# Side-chain changes in a minibinder against glycine cleavage system H protein

The target was a eukaryotic glycine cleavage system H protein.

Target sequence: MRRALFCPAATVAATIRFYTTRFFTDSHEWVEHGDGIATIGITAHAQENLGDVVYVALPNVGDKITERDMLGEVESVKATSNVYCPVTGVVHAVNEKVKDEPSLINRSAEADGWLVKVKCDEIPKGLMTADEYNKFIE

Starting binder: DVLMELILLVARFMRYKDEMSKSELRKILKELEEGEKILKKELPKMIEEYAKSEDAGNEESEAGREIKRAERALKAVAIAKKNIKKML

All structures and binding outcomes described here were computed, and none was measured in an experiment.

1. The first variant carried K17→Q in helix 1 of the binder, where the lysine had formed a salt bridge with target E101. This sequence was predicted to bind about as tightly as the starting design, which remained the baseline for comparison. The glutamine only grazed E101, suggesting that the salt bridge contributed little.

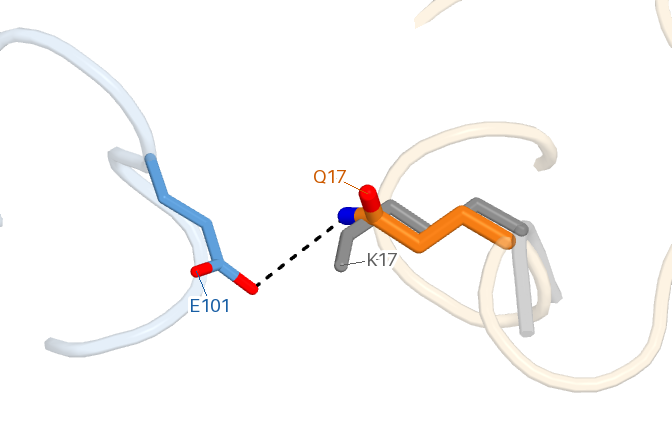
Binder K17→Q beside target E101, with the old side chain in gray, the new one in orange and the target residue in blue. Dashes in these pictures mark polar contacts in a single prediction; the discussion ignores those that don't recur across predictions.

2. R15→M replaced a helix 1 arginine that paired with target D52. The mutant was expected to bind less avidly than the baseline and was set aside. Methionine made scant contact with D52, and binder A11 also lost its packing there. This charge pair probably helped hold the helix against the target loop.

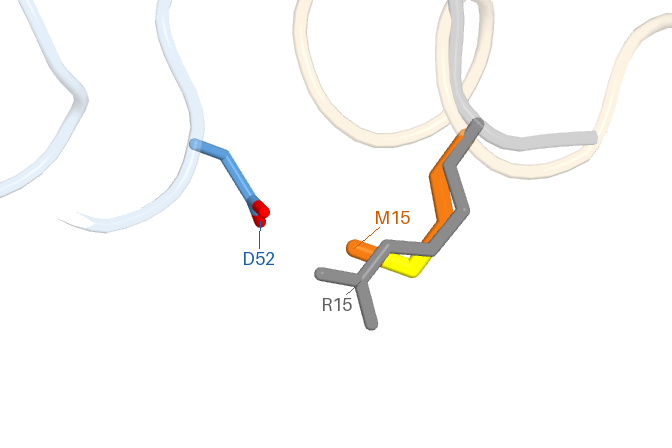
Binder R15→M beside target D52.

3. L8→E put an acid in helix 1 where leucine had rested against target V77. Carrying it, the binder was modelled to bind like the baseline, so L8 stayed. The glutamate hardly reached V77, and binder M14 lost contact with target V54. Neither contact appeared essential.

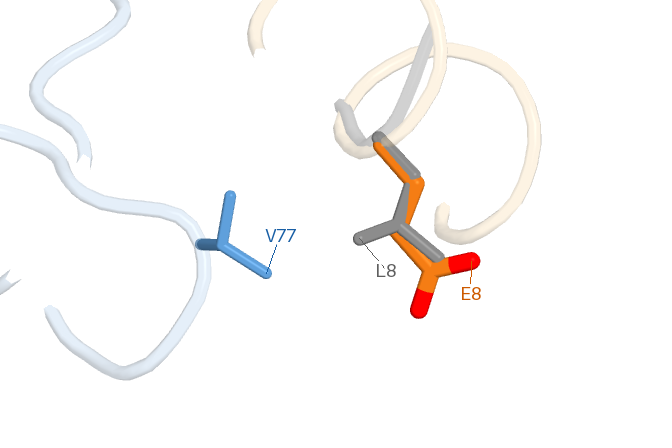
Binder L8→E beside target V77.

4. K75→E reversed the charge of a helix 3 residue lying against target Y55. After this substitution, the binder was predicted to hold the target more loosely than the baseline did. The glutamate still packed against Y55, so charge was the likelier cause: this face of the target is rich in acidic residues and may have repelled another.

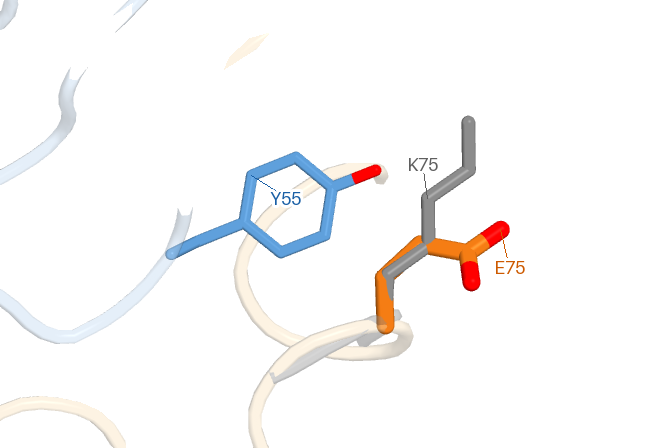
Binder K75→E beside target Y55.

5. I7→W enlarged a helix 1 residue that touched target V54 and V77. The substitution was predicted to be neutral for binding and was not kept. Tryptophan lay against target V54 and Y55, while binder R69 gained a hydrogen bond to target T80 but stopped packing against target E75. Binder K68 lost its salt bridge to target E73, and binder I79 its contact with Y55. The gains and losses may have cancelled.

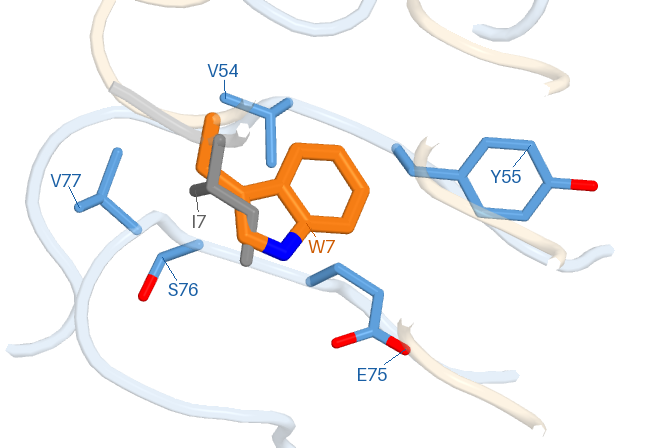
Binder I7→W among target V54, Y55, E75, S76 and V77.

6. R15→E and I79→E were made together, replacing the helix 1 partner of target D52 and a helix 3 residue packed against target Y55 and D100. The sequence containing both was computed to bind far more loosely than the baseline. No reliable bound arrangement emerged. Repulsion from D52 and D100 was a plausible cause, although the two effects could not be separated.

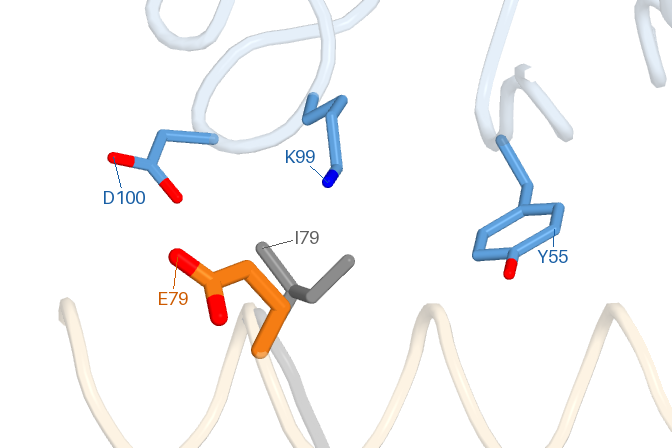
Binder I79→E, laid onto the baseline's pose, near target Y55, K99 and D100.

7. K75→W placed a large aromatic group in helix 3, where lysine had met target Y55. The mutant was expected to bind far less avidly than the baseline. Tryptophan kept that contact, but binder I79 lost its own with Y55, perhaps through crowding. Both replacements at this position removed a positive charge, so touching the ring was apparently not enough.

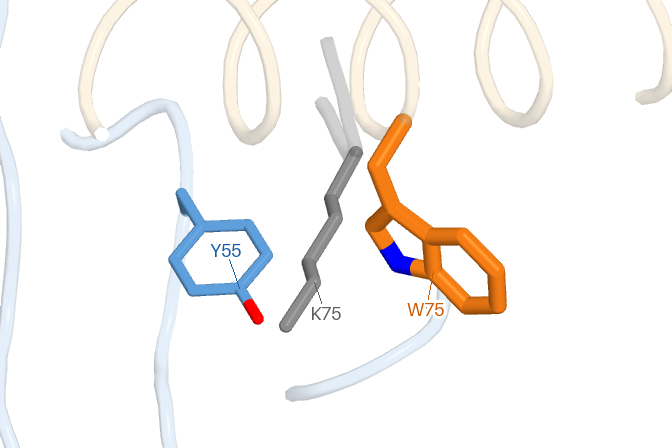
Binder K75→W beside target Y55.

8. R15→E in helix 1 and K68→E in helix 3 altered the residues bridging to target D52 and E73, respectively. Carrying both, the binder was predicted to bind far worse than the baseline. It could not be placed on the target with confidence. Turning two attractions into repulsions probably explained this, with each one's share unknown.

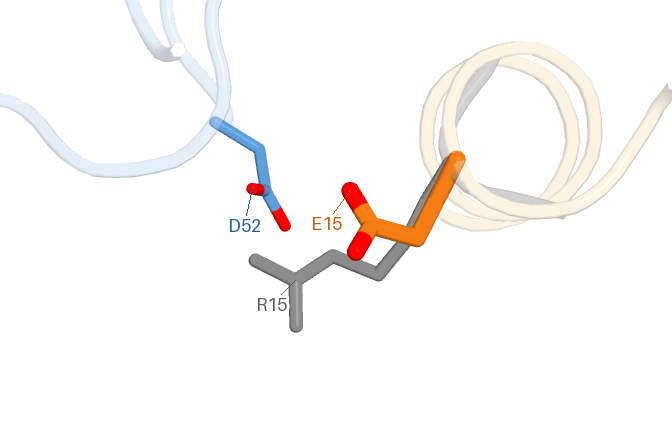
Binder R15→E, laid onto the baseline's pose, near target D52.

9. K17→R exchanged the helix 1 partner of target E101 for another basic residue. Afterwards, the modelled binder held on about as tightly as the baseline, which was retained. Despite its charge, arginine only brushed E101, again suggesting that this salt bridge was dispensable.

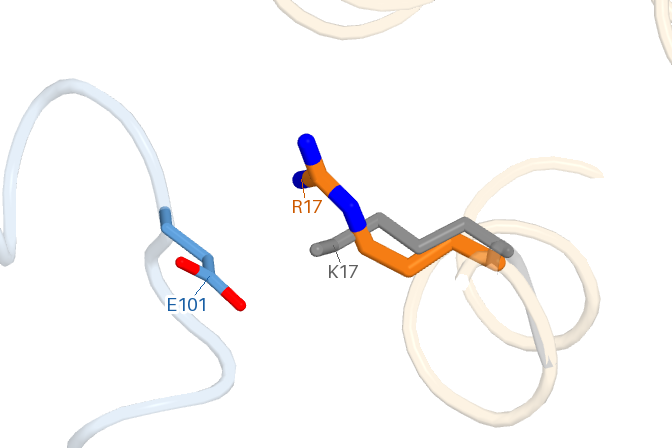
Binder K17→R beside target E101.

10. E59→P in a binder loop and E71→Q in helix 3 changed residues with no lasting target contact. The pair was predicted to be neutral for binding and was not carried forward. Neither new residue engaged the target, and the loop seemed to tolerate proline's restricted backbone.

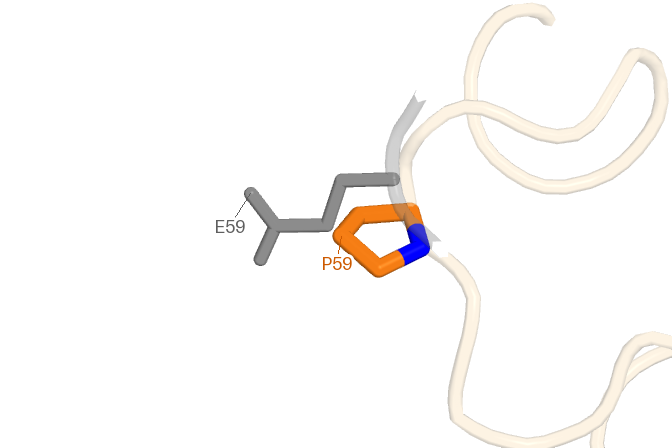
Binder E59→P, with no target residue close enough to be drawn.

11. A11→K and K17→H both fell in helix 1, where alanine had sat against target D52 and lysine had paired with target E101. This sequence was computed to bind far more loosely than the baseline. It gave no trustworthy pose from which to read contacts. Because position 17 had tolerated glutamine and arginine, crowding by the long lysine at position 11 was the stronger suspect, though it was never tested alone.

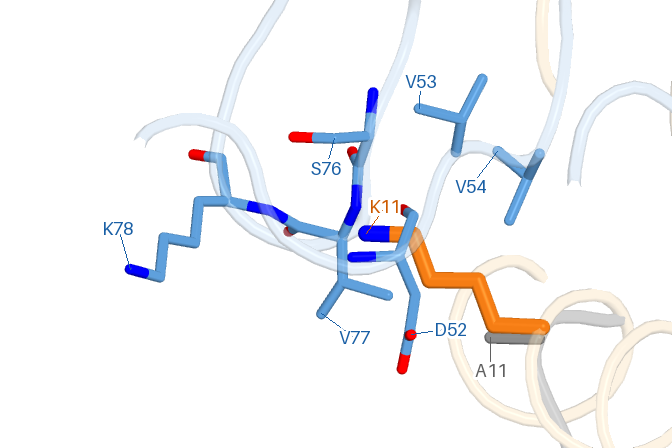
Binder A11→K, laid onto the baseline's pose, among target D52, V53, V54, S76, V77 and K78.

12. K17→P replaced the same partner of target E101, while E24→D shortened a helix 2 residue without persistent target contact. The mutant was expected to bind less avidly than the baseline. Neither new residue contacted the target steadily, and binder M14 traded its packing against target S103 for a backbone hydrogen bond. Proline lacks the amide hydrogen that helices rely on and may have distorted helix 1, but a role for E24→D could not be excluded.

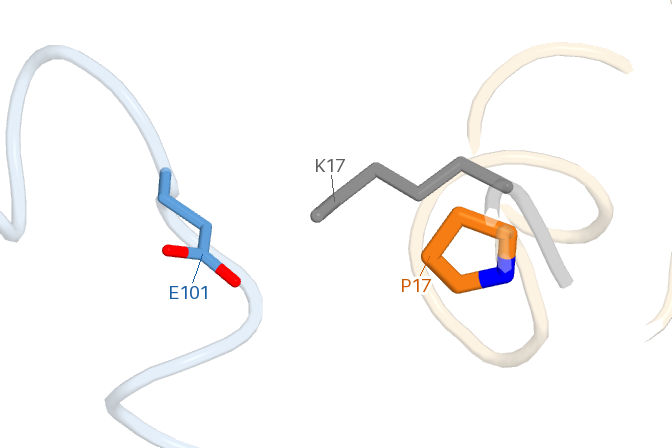
Binder K17→P near target E101.

13. R72→I changed a helix 3 arginine that lay against target Y55, E73 and E75 and formed a salt bridge with E73. Carrying it, the binder was predicted to bind like the baseline, still the starting design. Isoleucine kept the packing with target Y55 and E75, while binder M14 lost contact with target V54 and S103. A positive charge at position 72 therefore seemed unnecessary.

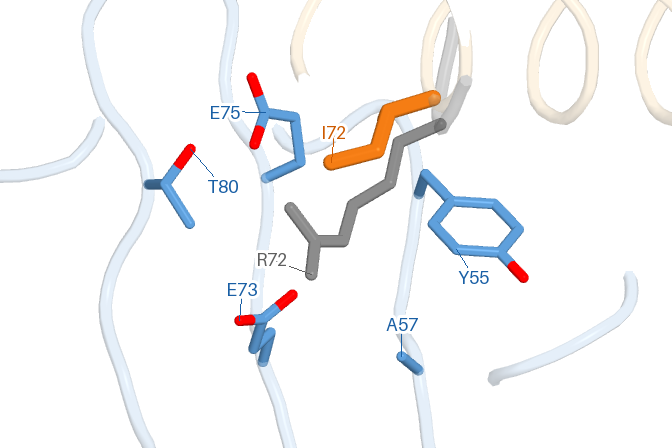
Binder R72→I among target Y55, A57, E73, E75 and T80.

14. M14→F replaced a helix 1 methionine that touched target V54, P102 and S103. The substitution was predicted to benefit binding, and this variant became the baseline. Phenylalanine packed against target E101 and P102. Aromatic rings often stack well on proline, and a rigid ring gives up less freedom on binding than methionine does; either might have helped.

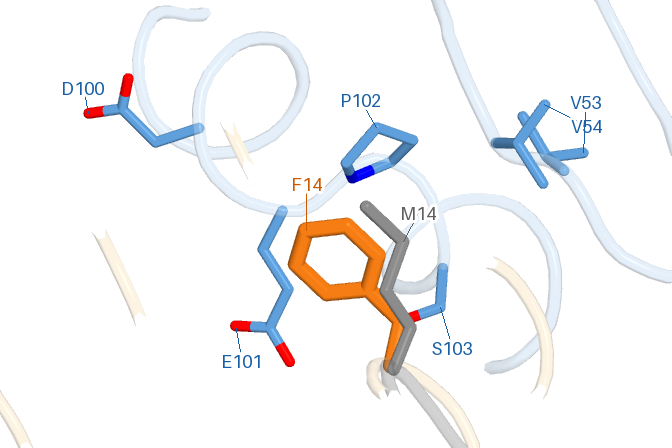
Binder M14→F among target V53, V54, D100, E101, P102 and S103.

15. L3→Q and R72→N were added to the F14 baseline. In helix 1, L3 had no stable target contact. In helix 3, R72 now packed against target Y55, E73 and E75, bridged to both acids and hydrogen-bonded to target T80. After both substitutions, the binder was predicted to hold on more tightly and became the new baseline. Q3 stayed clear of the target, while N72 packed against Y55 and E75 and hydrogen-bonded to E73 and E75. Binder I7 gained packing with target E75, and binder K68 with target E73 and T80. The compact amide may have allowed a closer fit, but neither substitution was tested alone.

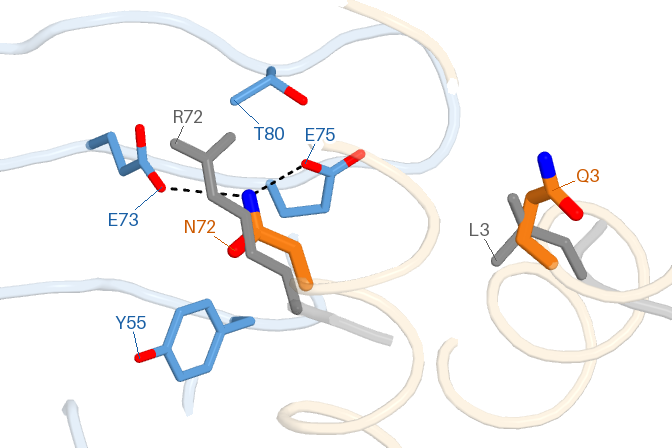
Binder R72→N and L3→Q, with target Y55, E73, E75 and T80.

16. M4→L altered a helix 1 residue that only skimmed target V77. This sequence was computed to bind with essentially unchanged tightness, so the baseline kept M4. Leucine touched V77 just as lightly, as might be expected of a conservative exchange at the interface's edge.

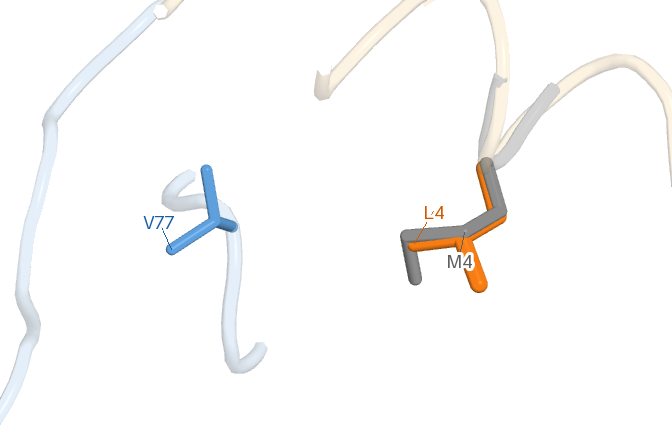
Binder M4→L beside target V77.

The best design overall was variant 15, carrying L3→Q, M14→F and R72→N. It was predicted to bind far better than the starting design, and its interface was modelled with confidence.

Final binder: DVQMELILLVARFFRYKDEMSKSELRKILKELEEGEKILKKELPKMIEEYAKSEDAGNEESEAGREIKRAENALKAVAIAKKNIKKML

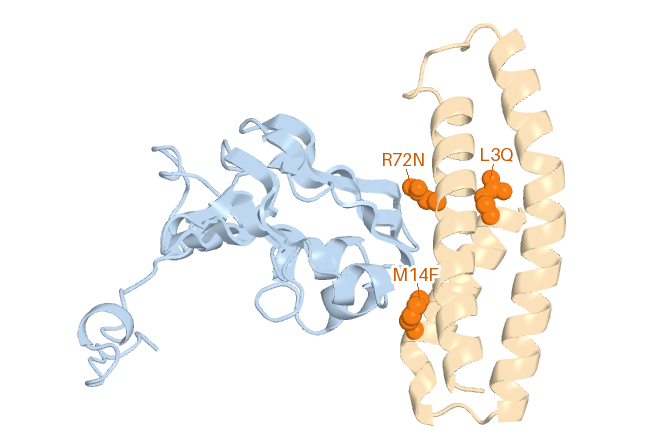
The whole final complex, with the target in pale blue, the binder in pale orange and the side chains that differ from the start as orange spheres.

Against this target, the predictions favored a binder that engaged through helices 1 and 3. In helix 1, that meant an aromatic F14 against target E101, P102 and S103, a positive R15 paired with target D52, and probably a small residue at position 11. Binder I7, L8 and V10 covered the hydrophobic patch of target V54 and V77, although positions 7 and 8 each tolerated a very different side chain.

In helix 3, the predictions favored lysine at position 75 against target Y55. They also favored N72, in company with Q3, as a short hydrogen-bonding partner for target E73 and E75. Binder K68 and R69 supplied positive charges for those same acids, while binder I79 packed against target Y55 and D100, and binder N83 hydrogen-bonded to the D100 backbone. None of those four was changed on its own.

The predictions disfavored losing R15, putting glutamate or tryptophan at position 75, and combining substitutions that set binder acids opposite target acids. Less certainly, they argued against a long side chain at position 11 and a proline at position 17.